User: The target is the putative integrase/recombinase y4qK from Alphaproteobacteria, possibly just one domain: MPTPIPSTPISPLRQRMIEDMNMRRFSQDTQRDYIRDVGRFATFLGRSPDTATAEDIRQFQVDQQESGVPVPTMNSIVSALRFLFTHTLDRPDLARRLVHIPFRQALHLEAF

The starting nanobody is: EVQLVESGGGLVQAGGSLRLSCVASGITISDLPMAWYRQPPGNERDWVATIDDDRTKYADSVKGRFTVSRDNAKNTLYLQMNSLEPEDTATYYCWDVWNEIWGQGTLVTVSS

Predicted complex (target, then binder):
């Protein structure tokens, strides 16, 4: 019984990121994965990723670890966010705040 | 071209149950994190639950009582609400946080 709602376009930020990926000829599978992974960060923020701060990035990765997100998934998200911050937002300073966990280092941390 | 349509709300007595649905078109909900929000009368929207692949998270006020799920073949998001309390009275919205799209919502009224 709900009233139909008119369609809305995708957000300007998402559109710009897609354009950046298209220019670099990313496969459709890679683009889908990057959009999903930025969505994970946006869900954590509760606001647009372009409003992110270094502290937001730190807290996000802490939350991922405490939630038990597998290391390969966390590193995939790092790749997507580094792309967004570096190429779409021109914020390489934020991209550098993202921690990438090498698989061998993660195994040593688990033993500790 | 993106539309989210919530349904399943209604009047229910405290202790009762409802199942809300959100049918999406123009997006594939399995590709994105999706969320439920609610807006109690006269108040701001509050986050309720998030689903991302098989991972779910819940607001403390609903843990153990609400379950979010989805049916990818029907492109539909669900919220199973059990042990309803009058404080759960609100308009419930599904949300694609990446695109900041809101549906019209479905009203849930929980009476004593």
């Amino acid at each position: 019984m709900p009233t139909p709602i008119p369609s809305t376009p995708i957000s300007p930020l998402r559109q710009r990121m897609i354009e950046d990926m298209n220019m670099r000829r990313f496969s459709q599978d890679t683009q889908r994965d990057y959009i999903r992974d930025v969505g994970r960060f946006a869900t954590f923020l509760g606001r647009s990723p372009d409003t992110a701060t270094a502290e937001d990035i730190r807290q996000f990765q802490v939350d991922q670890q405490e939630s038990g997100v597998p290391v390969p998934t966390m590193n995939s998200i790092v790749s997507a966010l580094r792309f967004l911050f570096t190429h779409t937002l021109d914020r390489p300073d934020l991209a550098r705040r993202l921690v990438h966990i090498p698989f061998r280092q993660a195994l040593h941390l688990e033993a500790f | 071209e993106v539309q989210l349509v919530e349904s399943g709300g209604g009047l229910v007595q405290a202790g009762g149950s409802l199942r809300l649905s959100c049918v999406a078109s123009g997006i594939t909900i399995s590709d994105l994190p999706m969320a439920w929000y609610r807006q109690p009368p006269g108040n701001e929207r509050d986050w309720v639950a998030t689903i991302d692949d098989d991972r779910t998270k819940y607001a403390d006020s609903v843990k153990g009582r609400f379950t979010v799920s989805r049916d990818n073949a029907k492109n539909t998001l669900y919220l199973q609400m059990n042990s309803l309390e009058p404080e759960d009275t609100a308009t419930y919205y599904c949300w694609d946080v990446w695109n900041e799209i809101w549906g019209q919502g479905t009203l849930v009224t929980v009476s004593s």

Where does it sit?

Reply: Mostly against target helices. With residues numbered sequentially rather than by an antibody scheme, the binder's CDR3 sets Trp98 among target Leu13, Arg14, Ile35, Val38 and Pro49, and Val97 against Ala42 and Thr43. Its CDR1 Pro33 rests on target Gly39 and Arg40, while CDR2 Asp52 and Asp53 form salt bridges with that arginine. All structures and changes in binding here are computed, not measured.

User: What do D53G, V97I and W98Y do together?

Reply: Computed binding goes down, and no reliable pose emerges. The mutant removes a partner for target Arg40, enlarges the residue facing Thr43 and shrinks the aromatic ring beside Ile35. Any of these could be responsible.

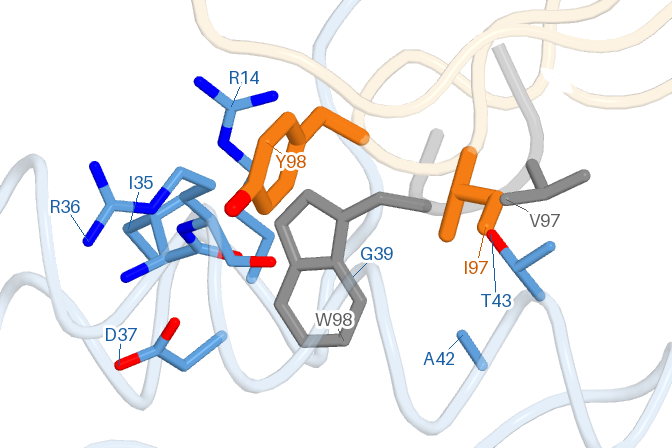
W98Y and V97I are overlaid on the earlier pose near target Arg14, Ile35 and Thr43, with old side chains gray, new ones orange and target residues blue. Each close-up shows one of several predicted models, with close polar atoms joined by dashes; the text goes by what most predictions agree on, which may be fewer bonds.

User: And D52I, W98H and E100K?

Reply: This mutant is also predicted to bind worse than the baseline, still the starting design. Its placement is uncertain. Isoleucine cannot keep the salt bridge to target Arg40, and histidine offers less hydrophobic surface than tryptophan. Binder Glu100 only grazed target Ser48.

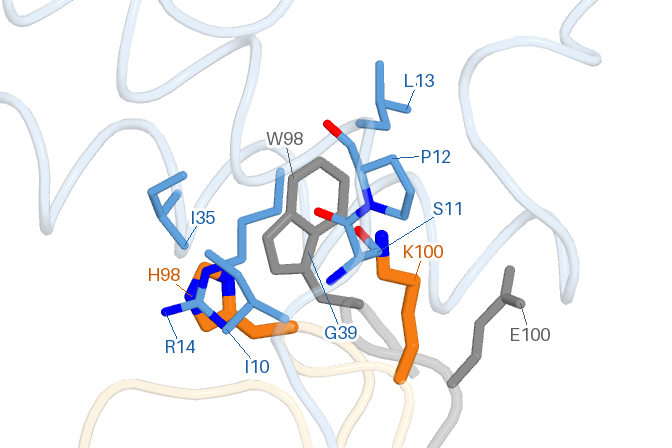
W98H and E100K are overlaid on the earlier pose near target Pro12, Leu13 and Arg14.

User: What about D54I alone, in CDR2?

Reply: The predicted effect is negative. Binder Asp54 had no lasting target contact and the mutant has no dependable pose, so the contacts don't explain it.

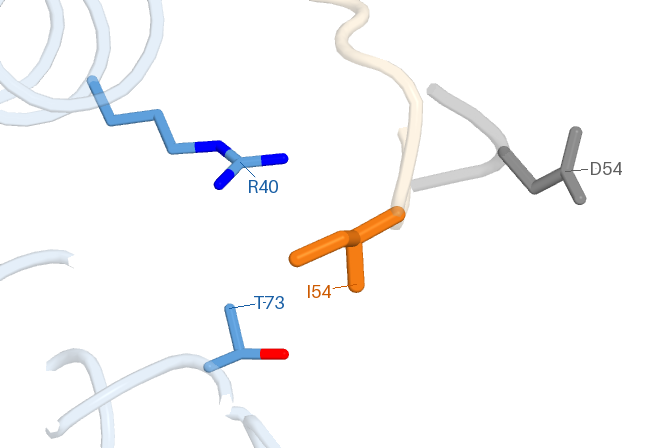
D54I is overlaid on the earlier pose near target Arg40 and Thr73.

User: How does P33D fare?

Reply: It comes out behind in the prediction, without a settled pose. Proline lay against target Gly39 and Arg40; aspartate may lose both that nonpolar fit and the ring's restraint on CDR1.

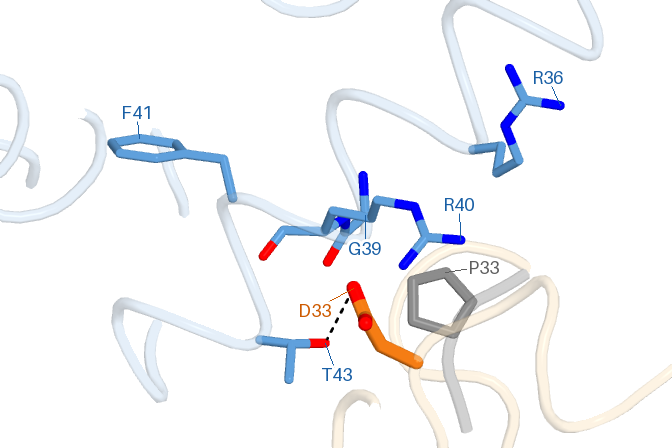
P33D is shown with target Gly39, Arg40 and Thr43.

User: Suppose D31Y, P33Y and V97E are combined?

Reply: The calculation disfavors them and cannot place the binder reliably. Tyrosines replace residues touching target Arg32, Gly39 and Arg40, and a charge arrives opposite Ala42. Crowding or charge burial might be the cost.

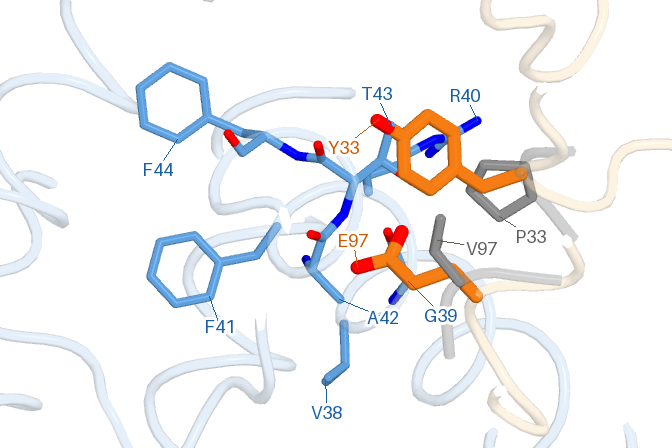
V97E and P33Y are overlaid on the earlier pose near target Gly39, Arg40, Ala42 and Thr43.

User: What happens with V97G?

Reply: Computed binding goes up greatly, making this the baseline. Glycine only brushes target Ala42 and Thr43, where valine pressed against them, and the pose shifts. Binder Leu32, Pro33 and Ala35 gain contacts with target Ile35, Arg36 and Thr43 respectively, though Trp98 leaves target Pro49. Removing the side chain probably lets the loops settle closer to the helix.

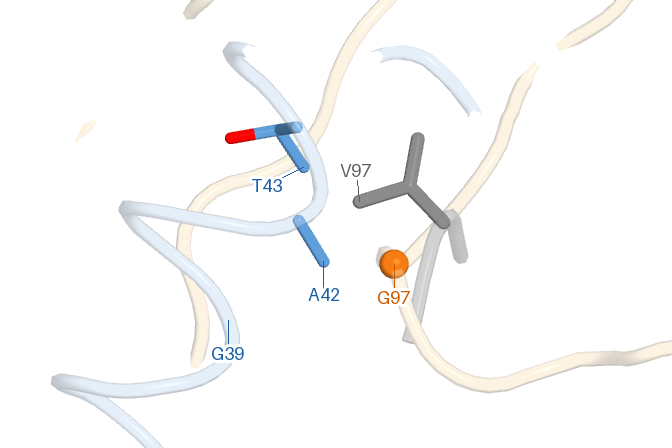
V97G is shown with target Gly39, Ala42 and Thr43.

User: Then G97S?

Reply: It is predicted to bind far worse. Serine hydrogen-bonds to target Thr43 and the Gly39 backbone, but the pose moves: binder Pro33 loses target Arg36, and binder Ala35 and Tyr37 lose Thr43. Even a small side chain here seems to disturb more than its hydrogen bonds repay.

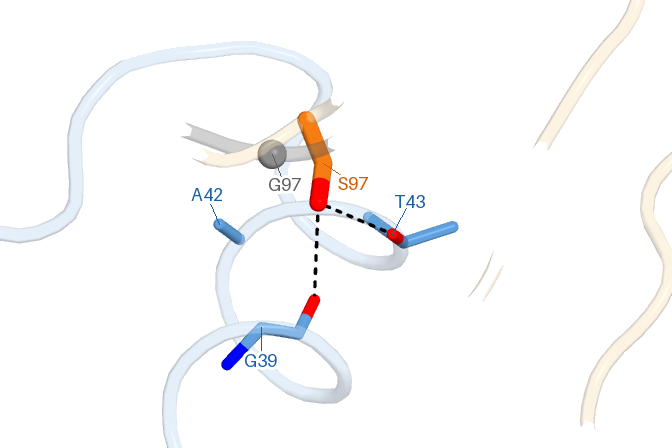
G97S is shown with target Gly39, Ala42 and Thr43.

User: How about S30E, D54I and E100Q?

Reply: The mutant falls far behind in the prediction. Binder Glu30 makes no stable contact, Ile54 reaches target Arg40 and Thr73, and position 100 trades target Pro12 for Arg47 and Ser48. New salt bridges form elsewhere, but binder Leu32 loses target Ile35, and Ala35 and Tyr37 lose their holds on target Thr43. Those losses may outweigh the gains.

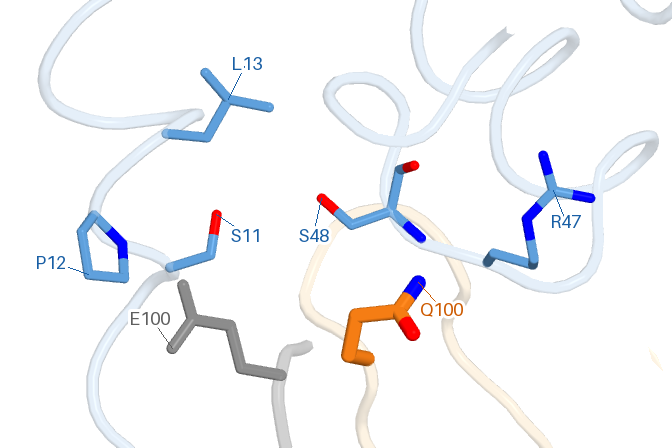
E100Q is shown with target Pro12, Arg47 and Ser48.

User: And S30E by itself?

Reply: Computed binding is essentially unchanged, so the baseline stays. Neither serine nor glutamate at this CDR1 position engages the target steadily.

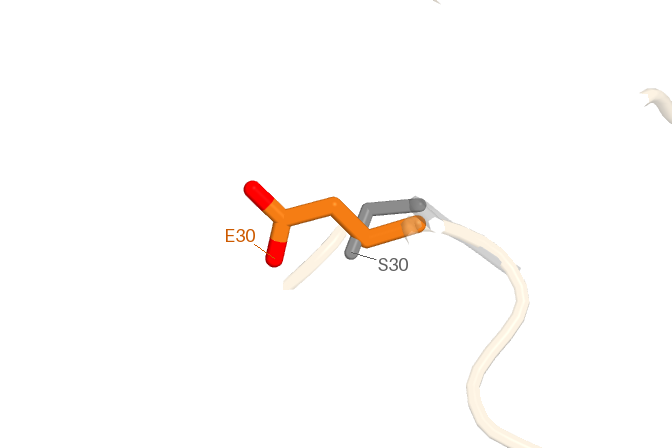
S30E is shown, with no target residue close enough to draw.

User: What do L32E, M34L and E100Q give?

Reply: The calculation favors them, and all three enter the baseline. Binder position 32 exchanges a hydrophobic contact with target Ile35 for a salt bridge to Arg14. Leu34 grazes target Thr43, and Gln100 moves from target Pro12 to Ser48. The binder's N-terminus gains hydrogen bonds to the backbone of target Ile5 and Thr8, while its Ala35 and Tyr37 lose contacts. The charge pairing is a plausible contributor, but no mutation is isolated.

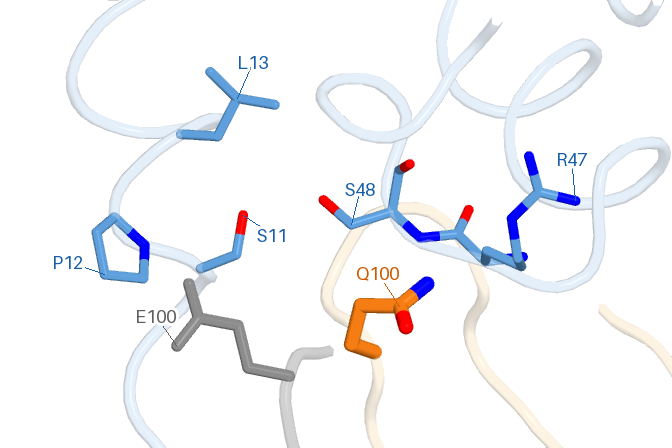
E100Q is shown with target Pro12, Arg47 and Ser48.

User: What about W95E, in CDR3?

Reply: The predicted effect is strongly negative. Tryptophan covered target Gly46, whereas glutamate finds no steady partner, and the binder's N-terminal hydrogen bonds disappear. A broad ring likely suits the exposed backbone at a glycine better than a charge does.

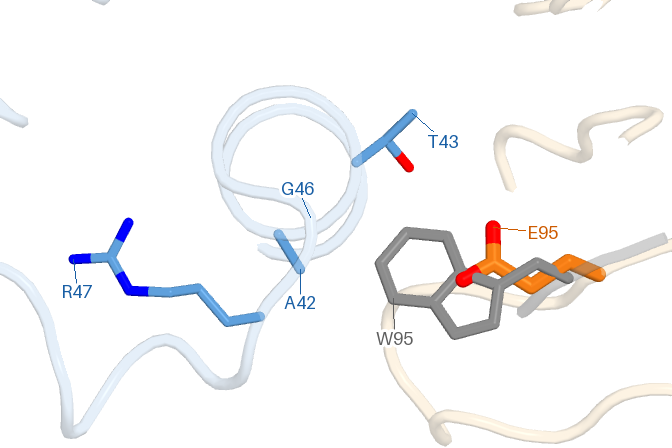
W95E is shown with target Thr43, Gly46 and Arg47.

User: And S30R, D54E and Q100K?

Reply: Computed binding goes down sharply. Binder positions 30 and 54 stay out of steady contact, and Lys100 still touches target Ser48. Elsewhere, binder Asp31 loses target Arg32, Thr50 loses target Thr43, and the Trp98 backbone loses its hydrogen bond to target Ser11. Added positive charge may suit this arginine-rich surface poorly, though that is only an inference.

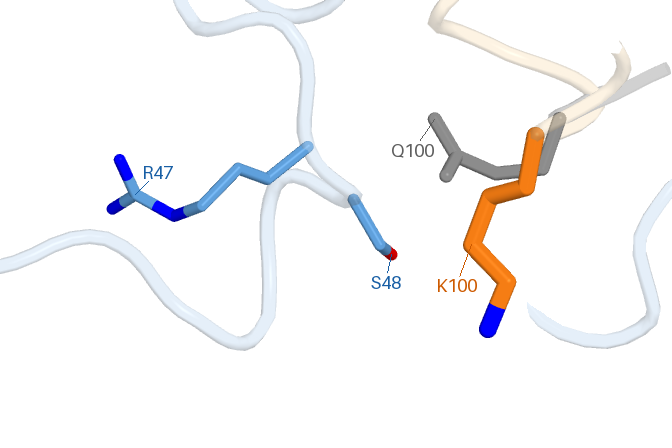
Q100K is shown with target Arg47 and Ser48.

User: How do E32F, L34V and G97L fare?

Reply: They come out far behind in the prediction, with no trustworthy pose. Phenylalanine cannot form the salt bridge to target Arg14, valine shortens a marginal contact, and leucine adds bulk opposite target Ala42 and Thr43, where even serine was disfavored.

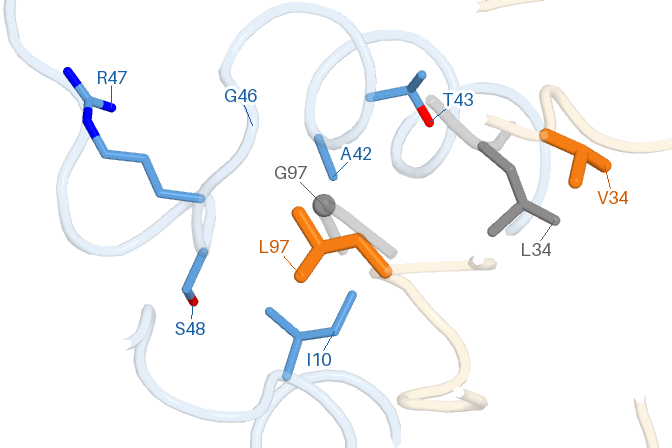
G97L and L34V are shown with target Ala42, Thr43 and Gly46.

User: What about glutamines, with E32Q, P33Q and G97Q?

Reply: This mutant is predicted to bind much worse, and its position is unresolved. It neutralizes the partner of target Arg14, removes the proline against target Gly39 and Arg40, and fills the space glycine left. Their separate costs are unknown.

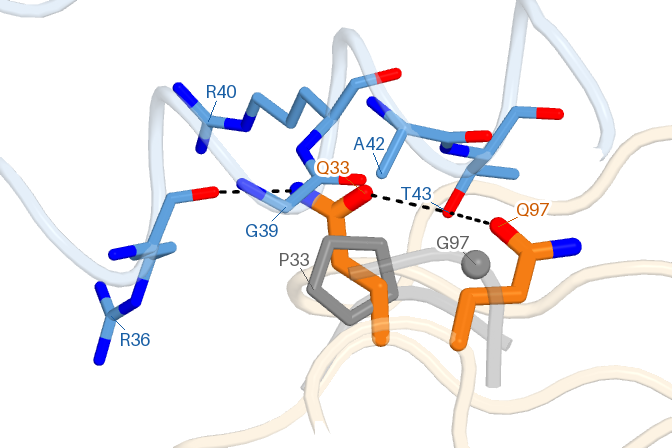
P33Q and G97Q are shown with target Gly39, Arg40 and Thr43.

User: What does D52W do?

Reply: Computed binding goes down. Tryptophan keeps contact with target Arg40 and reaches Val69, but gives up the salt bridge. Binder Asp31 also loses target Arg32, and the N-terminal contacts rearrange. The extra surface apparently doesn't replace the charge pairing.

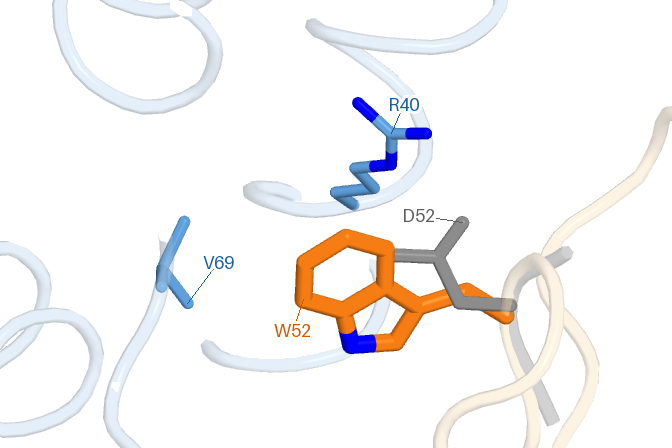
D52W is shown with target Arg40 and Val69.

User: And S30E, T50Y and D54I together?

Reply: The mutant comes out ahead in the prediction and becomes the baseline. In CDR2, Tyr50 lies against target Thr43 as threonine did, and Ile54 newly meets target Arg40 and Val69; Glu30 remains uninvolved. Binder Arg55 loses a repulsive approach to target Arg40, gaining a salt bridge with Asp63 and a hydrogen bond with Ser67. The binder's Pro33 backbone also bonds to target Thr43. D54I appeared earlier in disfavored mutants, so its value may depend on its neighbors, and Tyr50 cannot be credited alone.

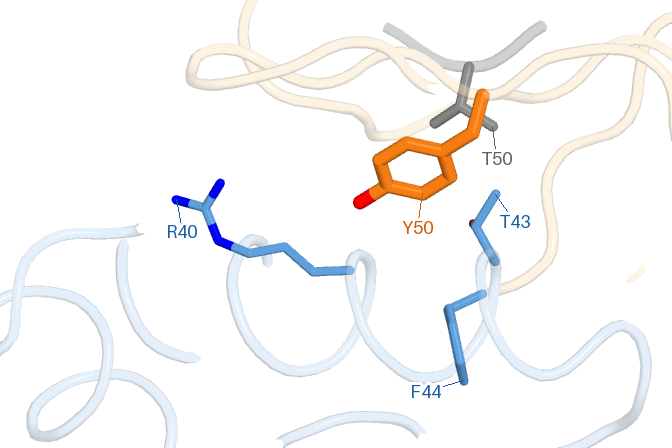
T50Y is shown with target Arg40, Thr43 and Phe44.

User: What about A35Q, R55L and Q100S?

Reply: They are strongly disfavored by the calculation. Binder Gln35 leans more on target Thr43, but the Pro33 backbone loses its bond there. Leu55 touches target Ser67 and Val69 without arginine's salt bridge or hydrogen bond, and Ser100 loses target Ser48 and the hydrogen bond to its backbone. These polar losses probably matter.

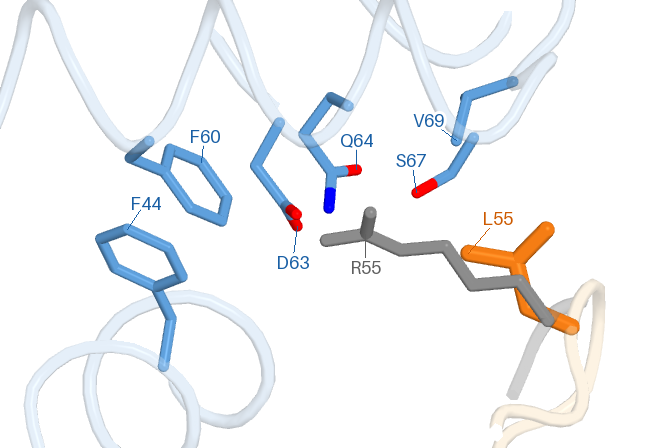
R55L is shown with target Asp63, Ser67 and Val69.

User: Which design is best overall?

Reply: The one carrying S30E, L32E, M34L, T50Y, D54I, V97G and E100Q. It is predicted to bind far better than the start, with a confidently modelled interface: EVQLVESGGGLVQAGGSLRLSCVASGITIEDEPLAWYRQPPGNERDWVAYIDDIRTKYADSVKGRFTVSRDNAKNTLYLQMNSLEPEDTATYYCWDGWNQIWGQGTLVTVSS

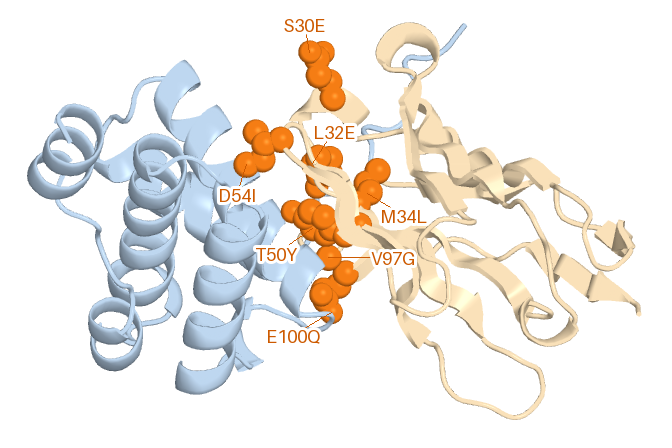
The final complex shows the target pale blue, the binder pale orange and side chains that differ from the start as orange spheres.

User: So what does this target want from a binder?

Reply: The predictions favor a close fit around target Gly39 to Gly46: glycine at binder position 97, proline at 33 and tryptophan at 95, with the backbones of 33 and 97 hydrogen-bonding to target Thr43. Binder Trp98 fills the largely hydrophobic patch around target Leu13, Met17, Ile35 and Val38, although its replacements only appear in combinations.

Around that core, they favor complementary charges: binder Glu32 for target Arg14, Asp52 and Asp53 for target Arg40, with Asp53 also reaching Arg36, and Arg55 and Lys57 for target Asp63. Binder Tyr50, Ile54 and Gln100 add contacts, but are favored only within groups of mutations.

The changes to avoid, by these predictions, are a side chain at 97, an acid at 33 or 95, and trading the salt bridge at 52 for bulk.